# Recognition of a SnoaL-like protein by a helical minibinder

The surface covered on the target, a SnoaL-like protein from Bosea, was built from several strands, their adjoining loops and a short helical stretch. It mixed leucines and aromatic side chains with charged residues and exposed backbone. A 92-residue minibinder lay across it, mainly using its second and third helices and the loop that followed.

Target sequence: MDSQEKQSIEQACRTLLAEYAVAVDRGDGAAMVALFTPDGTLRRGDLTLRGPDEIPTILGKRPDDLVMRHLLTTVHIRIIDGANAEGLSYYMVYNGRGTELPLPMSQPFSIGDWRSRFVRTEGGWKLADQQIARTFVTK

Starting binder: MRELSPEEAARLERIAERQREIMRGFKTTAQRVNYAWFLIDRLAERSGGDQELVNRGIAIVMDAESMDDLAELISPYLTPEELEELRREARR

Backbone model:
Amino acid sequence: MDSQEKQSIEQACRTLLAEYAVAVDRGDGAAMVALFTPDGTLRRGDLTLRGPDEIPTILGKRPDDLVMRHLLTTVHIRIIDGANAEGLSYYMVYNGRGTELPLPMSQPFSIGDWRSRFVRTEGGWKLADQQIARTFVTK
Amino acid sequence: MRELSPEEAARLERIAERQREIMRGFKTTAQRVNYAWFLIDRLAERSGGDQELVNRGIAIVMDAESMDDLAELISPYLTPEELEELRREARR
């Protein structure tokens, strides 16, 4: 695998992570589902959500005035081969409710890891698994 | 920082433990997640719209390793009767 192909794969995987963050922040279940393989999983702790019927339930019935930002920081992509990659990303998340921006600044609600597995499909690169693990929380 | 009396601490722990039991007792993941969102809505009402508190609850539903983490956050604000009311709603 040459350097150009490796860079293309890494860019595709990074794009998926950015789109995941935006979909979650918008509460956009359809956009979120589109990033996963049909049998893909969203996991954390005691929760495993598989496929297009279960994954969007994590978004729930959100208040219309929810403002959420998942901020990606470190993103490390490990290419396994031309069809498989893994990611370790650090995220910070801020939440607030309000109809008028900007909202008051606060500490991040949590900092954690996204541990991702990516696969290449006929429709492009997709998430096969997105695992969330918190490392810090605001009390 | 106020220390709780032994009676207050025991009462809050009973509410928190009941909430954890209800959460674990749901048949489907969707019911568990819906219950968690219902708890957050009620927390917002009972806390007078405390923005920071509600945002902590939302973060637990979205990112915590266990939704049982919500129990301690909500126990000062909800009654056992409310826990059962919301349990029935989530089962529908």

All structures and outcomes here were computed, and none was measured. Each mutant was compared with its parent, the best design up to that point, and replaced it only if predicted binding improved. Mutations always refer to the binder.

## 1. T29D, D41E and D63Q

In helix 2, Thr29 rested on the target's Leu47 and Leu49, while Asp41 had no steady partner. Asp63, in helix 3, lay against the target's Arg134. Predicted binding improved, and this mutant became the parent.

Asp29 kept the Leu47 contact and hydrogen-bonded to the target's Thr48 backbone, Glu41 grazed Lys61, and the Gln63 backbone bonded to Arg134. The binder's Trp37 also gained a bond to the target's Thr57 backbone. These bonds may have helped, but no one mutation could be credited.

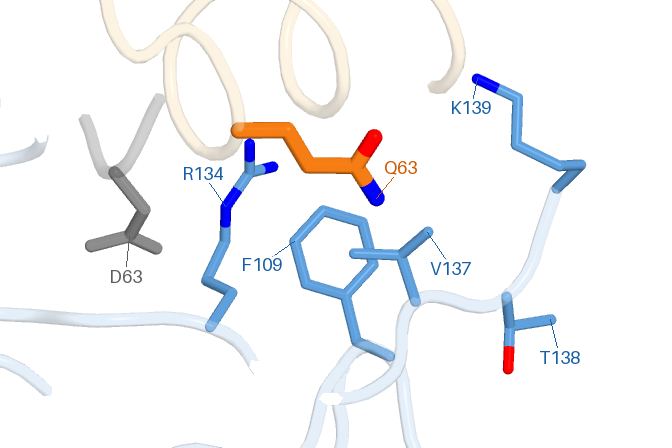
D63Q near the target's Phe109 and Arg134, with the old binder laid onto the new pose, the old side chain gray, the new one orange and target residues blue. Dashes in these pictures mark polar contacts in a single prediction; the text goes by what most predictions agree on, which may be fewer bonds.

## 2. V33A and R56Y

Val33, in helix 2, sat against the target's Thr57 and Ile58; Arg56, in helix 3, made no lasting contact. The mutations greatly reduced predicted binding.

Ala33 reached Thr57 but not Ile58, and Tyr56 met the target's Lys139. Lost hydrophobic packing was a plausible cause, although the tyrosine may have contributed.

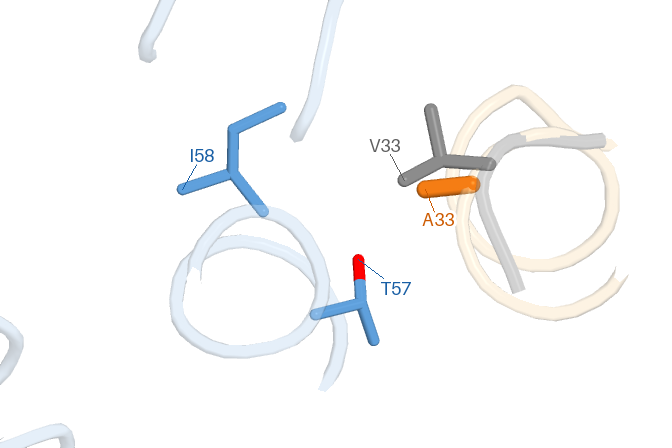
V33A beside the target's Thr57 and Ile58.

## 3. A64G and P80L

Ala64, in the loop after helix 3, hydrogen-bonded through its backbone to the target's Arg44. Pro80, in helix 5, had no steady target contact. Predicted binding was improved, and both mutations were carried forward.

Gly64 preserved the bond, Leu80 remained uninvolved, and the binder's Met62 gained packing on the target's Arg62. Glycine may have let the loop settle more comfortably, though its effect was not isolated.

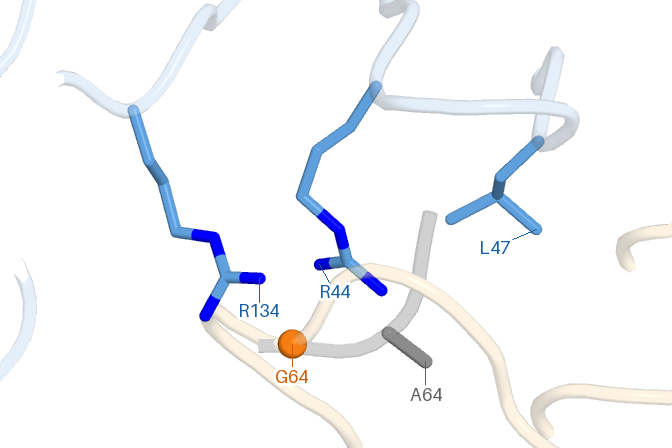
A64G with the target's Arg44, Leu47 and Arg134.

## 4. D29L and M62Y

Asp29 touched the target's Leu47 and bonded to the Thr48 backbone. Met62, in helix 3, nestled against the target's Arg62 and Met68, its backbone bonded to Arg44. Predicted binding fell sharply.

The complex could not be modelled with confidence, so no new contacts could be assigned. Leucine's side chain cannot hydrogen-bond, and tyrosine is bulkier and stiffer than methionine; either might have mattered.

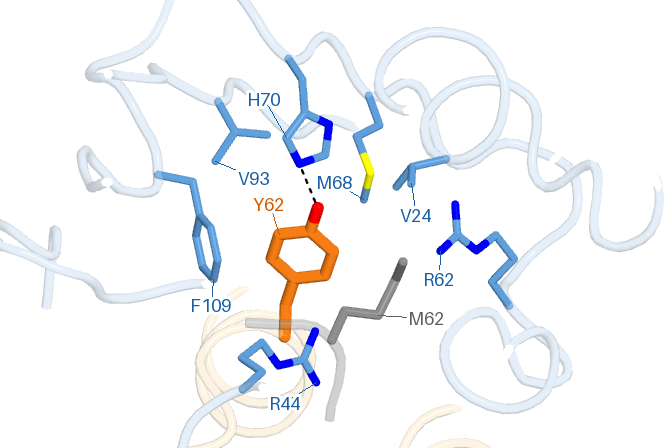
M62Y among the target's Arg44, Arg62, Met68 and Phe109.

## 5. Q63I, G64K and E65V

Gln63 lay on the target's Val93 and Phe109, with a backbone bond to Arg134. In the loop, Gly64 bonded to the target's Arg44 and Glu65 formed a salt bridge with Arg134. This mutant was predicted to bind far more weakly.

Ile63 packed against the target's Phe109, Arg134 and Val137, and Lys64 paired with Asp46, but Val65 only brushed Arg134. The new contacts apparently could not offset losing the original salt bridge or the loop's glycine.

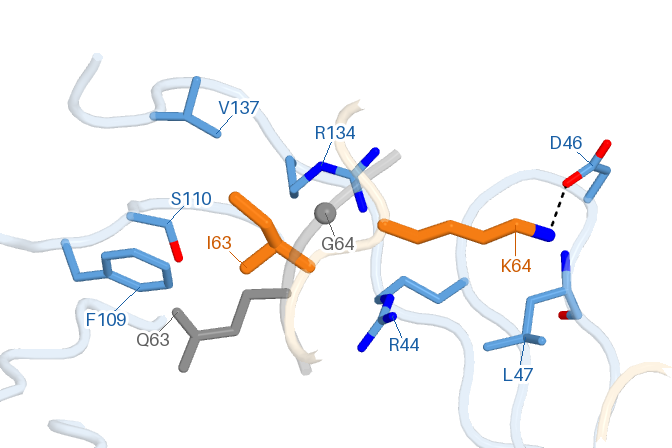
Q63I and G64K near the target's Arg44, Asp46, Phe109 and Arg134.

## 6. N34T

Asn34, in helix 2, leaned on the target's Thr57. Predicted binding was essentially unchanged, and the parent was retained.

Thr34 scarcely reached Thr57, while contacts appeared elsewhere, including the binder's Val33 on the target's Leu49. The asparagine's contact seemed either minor or easily compensated.

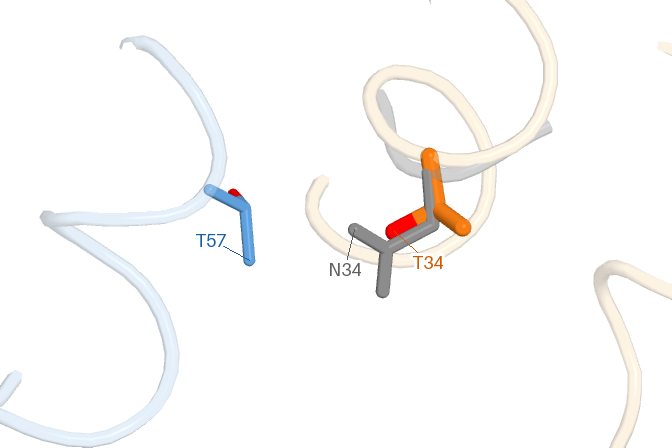
N34T next to the target's Thr57.

## 7. Q63N and G64Q

Gln63 covered the target's Val93 and Phe109, and the Gly64 backbone held Arg44. Together the mutations reduced predicted binding.

The shorter Asn63 kept its backbone bond to Arg134 but lost that packing. Gln64 made backbone bonds to both arginines, while the binder's Trp37 left the target's Arg62. Poorer packing or a less flexible loop could have outweighed the added bond.

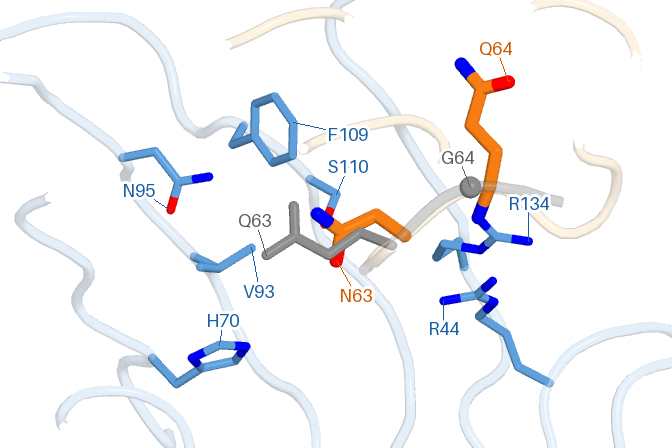
Q63N and G64Q with the target's Arg44, Val93, Phe109 and Arg134.

## 8. Q63D and R87A

Gln63 again started on the target's Val93 and Phe109; Arg87, in helix 5, had no regular partner. Predicted binding stayed about level, so neither mutation was kept.

Asp63 gave up those contacts and lay against the target's Arg134, and Ala87 made no steady contact. Packing by the glutamine thus appeared dispensable, perhaps because an acid suited the neighboring arginine.

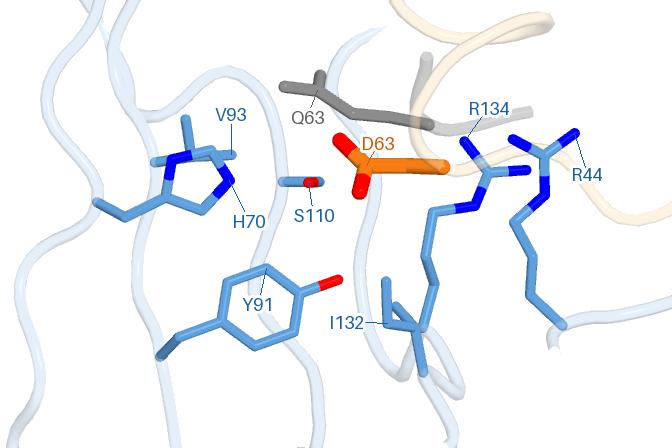
Q63D near the target's Arg44, Val93 and Arg134.

## 9. V33F and Q63I

Val33 fitted against the target's Leu47, Thr57 and Ile58, and Gln63 against Val93 and Phe109. A large reduction in predicted binding followed.

Phe33 extended its reach to the target's Arg44 and Leu49, and Ile63 touched Phe109 and Ser110, but the binder's Trp37 lost the target's Arg62. The ring may have crowded helix 2, although isoleucine, also present in mutant 5, was equally suspect.

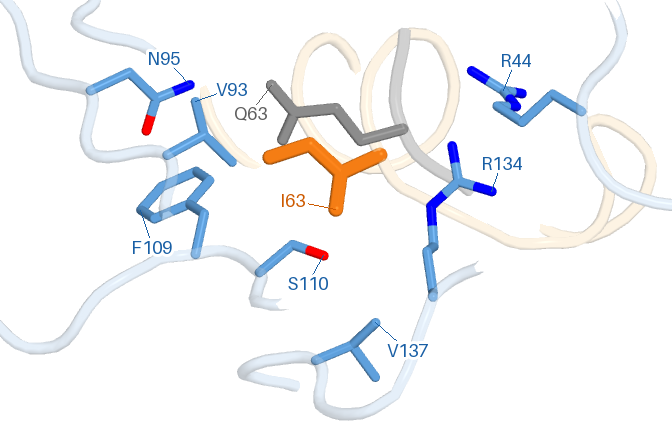
Q63I with the target's Val93, Phe109, Ser110 and Arg134.

## 10. E65D

The loop residue Glu65 formed a salt bridge with the target's Arg134. Shortening it by one methylene improved predicted binding, making this mutant the new parent.

Asp65 kept the bridge, packed on the target's Gly45 and made a backbone-to-backbone hydrogen bond with Asp46. The binder's Phe38 also met the target's Lys61. The shorter acid probably let the binder's loop lie closer to the target's without sacrificing the charge pair.

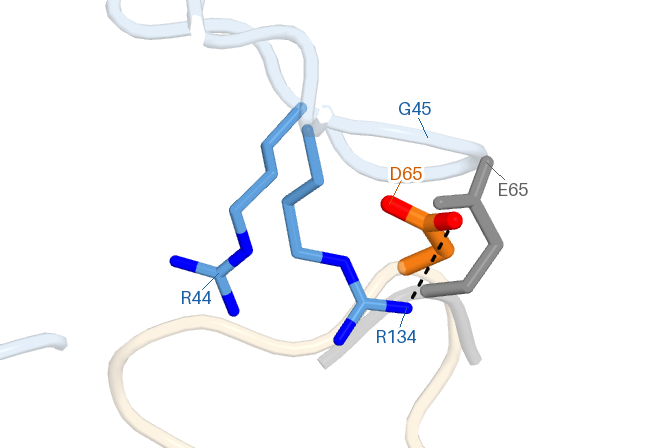
E65D beside the target's Arg44, Gly45 and Arg134.

## 11. S66G

Ser66, in the same loop, hydrogen-bonded to the target's Asp46. With glycine in its place, predicted binding dropped steeply.

Gly66 made only glancing contact with Asp46, and the binder's Asp65 and Phe38 lost their packing on the target's Gly45 and Lys61, respectively. The serine hydroxyl, a good donor for a carboxylate, had probably helped fasten the loop.

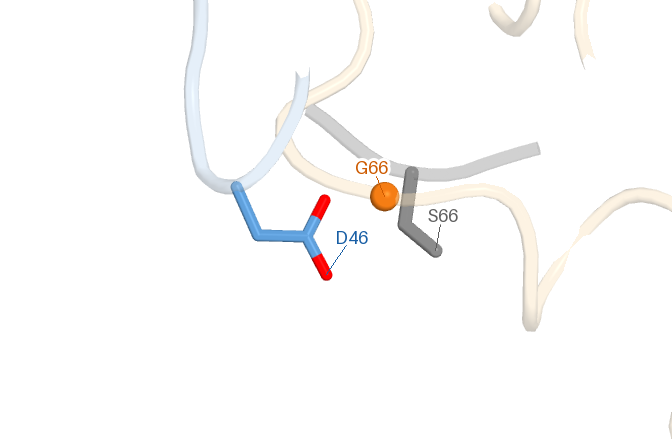
S66G opposite the target's Asp46.

## 12. V54Q and M67R

Val54, in helix 3, skimmed the target's Arg97, and Met67, in helix 4, rested on Leu47. Predicted binding was reduced.

Gln54 hydrogen-bonded to Arg97, while Arg67 lay against the target's Val137 and Lys139 instead of Leu47. The binder's Gly64 also lost its bond to the target's Arg44. Removing a hydrophobic support beside the loop may have cost more than the new bond returned.

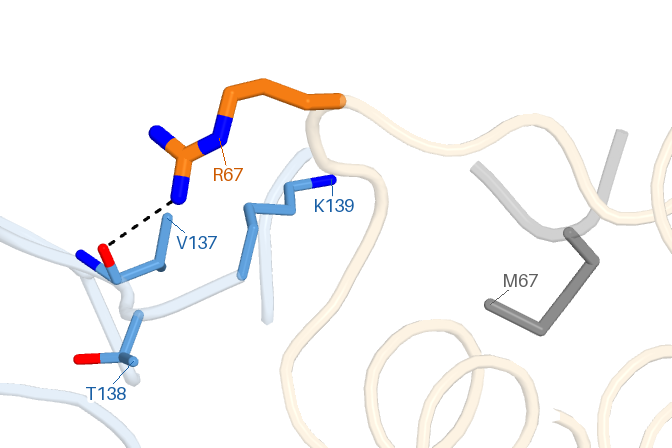
M67R near the target's Val137, Thr138 and Lys139, with the old binder laid onto the new pose.

## 13. N34A, N55R and M62Y

Asn34 touched the target's Thr57, Asn55 in helix 3 hydrogen-bonded to Arg97, and Met62 packed on Arg62 and Met68. Predicted binding was much weaker.

Ala34 lost its contact, and Arg55 merely grazed the target's Asn95 and Phe109. Tyr62 hydrogen-bonded to the target's Arg62 and Leu59 backbone, but the binder's Trp37 no longer packed on Ile58. As in mutant 4, the tyrosine may have fitted poorly, though it was never tested alone.

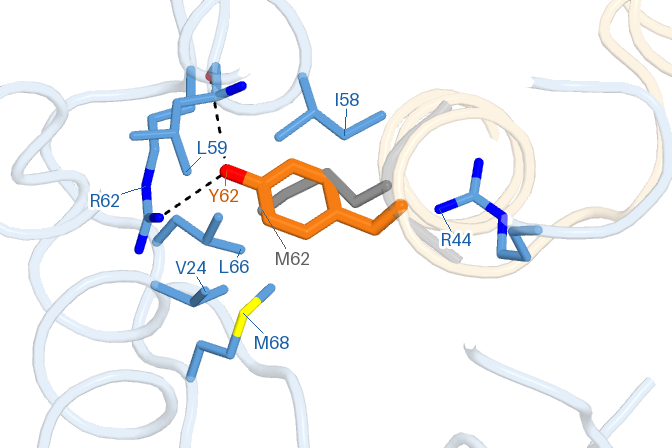
M62Y among the target's Ile58, Leu59, Arg62 and Met68.

## 14. D29T, Q63D and D65E

Three positions reverted to their starting residues. Asp29 had engaged the target's Leu47 and Thr48, Gln63 its Val93 and Phe109, and Asp65 its Gly45, Asp46 and Arg134. The reversions lowered predicted binding substantially.

Thr29 still bonded to the Thr48 backbone and Asp63 lay on Arg134, but Glu65 lost both the salt bridge and the backbone bond to Asp46. Given mutants 8 and 10, position 65 seemed a likelier cause than position 63, with position 29 unresolved.

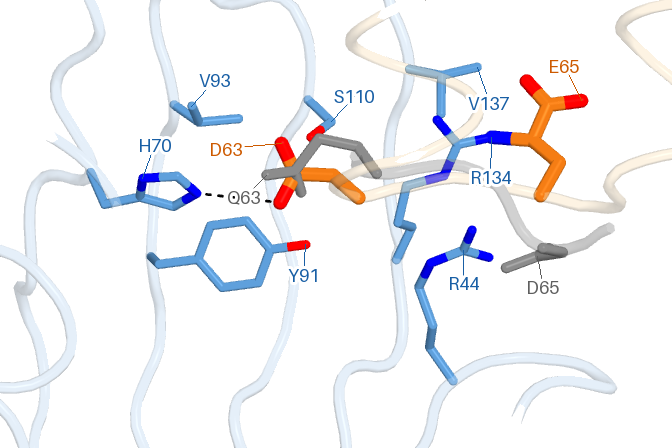
Q63D and D65E near the target's Arg44, Val93 and Arg134.

## 15. D29F

Asp29 lay on the target's Leu47 and accepted a hydrogen bond from the Thr48 backbone. Phenylalanine here greatly reduced predicted binding.

Phe29 packed on both residues but could not make the bond. The binder's Met67 lost Leu47, and its Asp68 came close to the like-charged Asp46 of the target. The ring probably both removed a polar anchor and disturbed the surrounding fit.

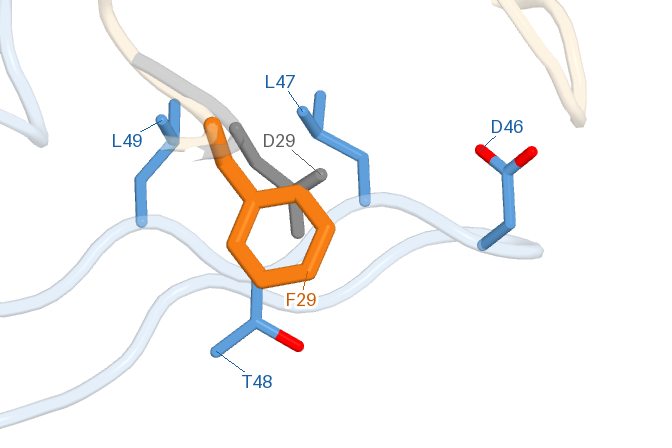
D29F against the target's Asp46, Leu47, Thr48 and Leu49.

## 16. G64P

Gly64 offered a backbone hydrogen bond to the target's Arg44. Predicted binding was sharply reduced in the mutant.

Pro64 only packed on Arg44, and the binder's Asp65 and Ser66 both lost their bonds to the target's Asp46. Proline restricts backbone angles, and probably denied the loop the shape these bonds required.

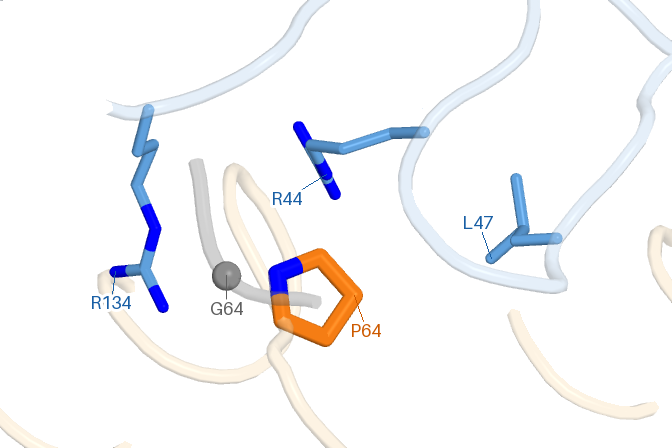
G64P with the target's Arg44, Leu47 and Arg134.

## 17. T28Y and E41W

Thr28, in the loop before helix 2, lightly touched the target's Glu54, as Glu41 did Lys61. The aromatic pair brought a large loss of predicted binding.

Tyr28 stayed peripheral. Trp41 bonded to the target's Lys61 backbone and packed on Arg62 and Pro63, while the binder's Trp37 and Phe38 both lost Lys61. The new ring may have displaced existing contacts, though the two mutations were not separated.

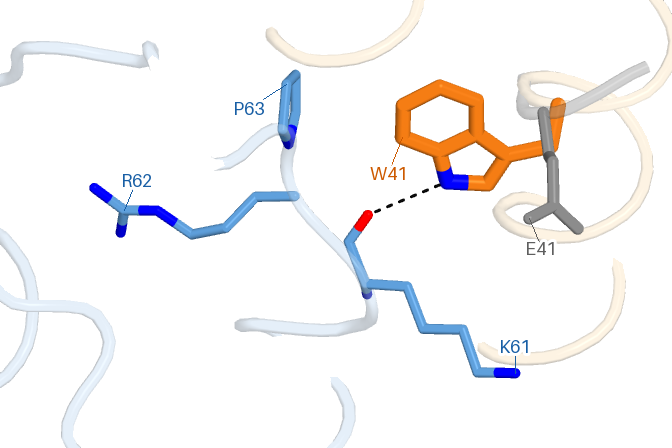
E41W beside the target's Lys61, Arg62 and Pro63.

## The resulting design

Mutant 10 was the best overall, carrying T29D, D41E, D63Q, A64G, E65D and P80L. Its interface was modelled with confidence, and its predicted binding was far better than that of the starting binder.

Final binder: MRELSPEEAARLERIAERQREIMRGFKTDAQRVNYAWFLIERLAERSGGDQELVNRGIAIVMQGDSMDDLAELISPYLTLEELEELRREARR

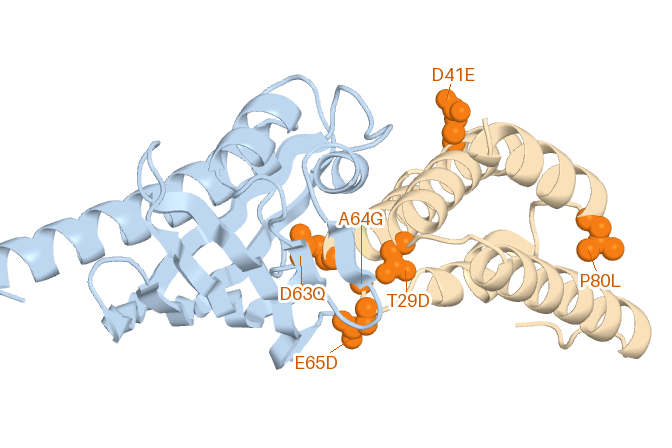
The whole final complex, with the target pale blue, the binder pale orange and side chains that differ from the start as orange spheres.

## What the target asked of a binder

The predictions favored a closely fitted polar loop at binder positions 64 to 66. Glycine at 64 bonded through its backbone to the target's Arg44, a short acid at 65 engaged Gly45, Asp46 and Arg134, and serine at 66 bonded to Asp46. Single mutations supported each of these choices.

On helix 2, the predictions favored a small hydrogen-bond acceptor at 29, facing the target's Thr48 backbone. Mutants with several changes also pointed, less firmly, to valine at 33 and flexible, hydrophobic methionines at 62 and 67. The binder's Trp37 spanned the target's Thr57 to Arg62 but was never varied. Position 34 tolerated threonine, and 63 appeared to accept glutamine or aspartate.

Proline at 64, glycine at 66 and phenylalanine at 29 were each disfavored alone. Isoleucine at 63 and aromatic rings at 33, 41 or 62 were disfavored in combination with other changes. Across the series, the predictions rewarded a close fit and well-placed hydrogen bonds over added bulk.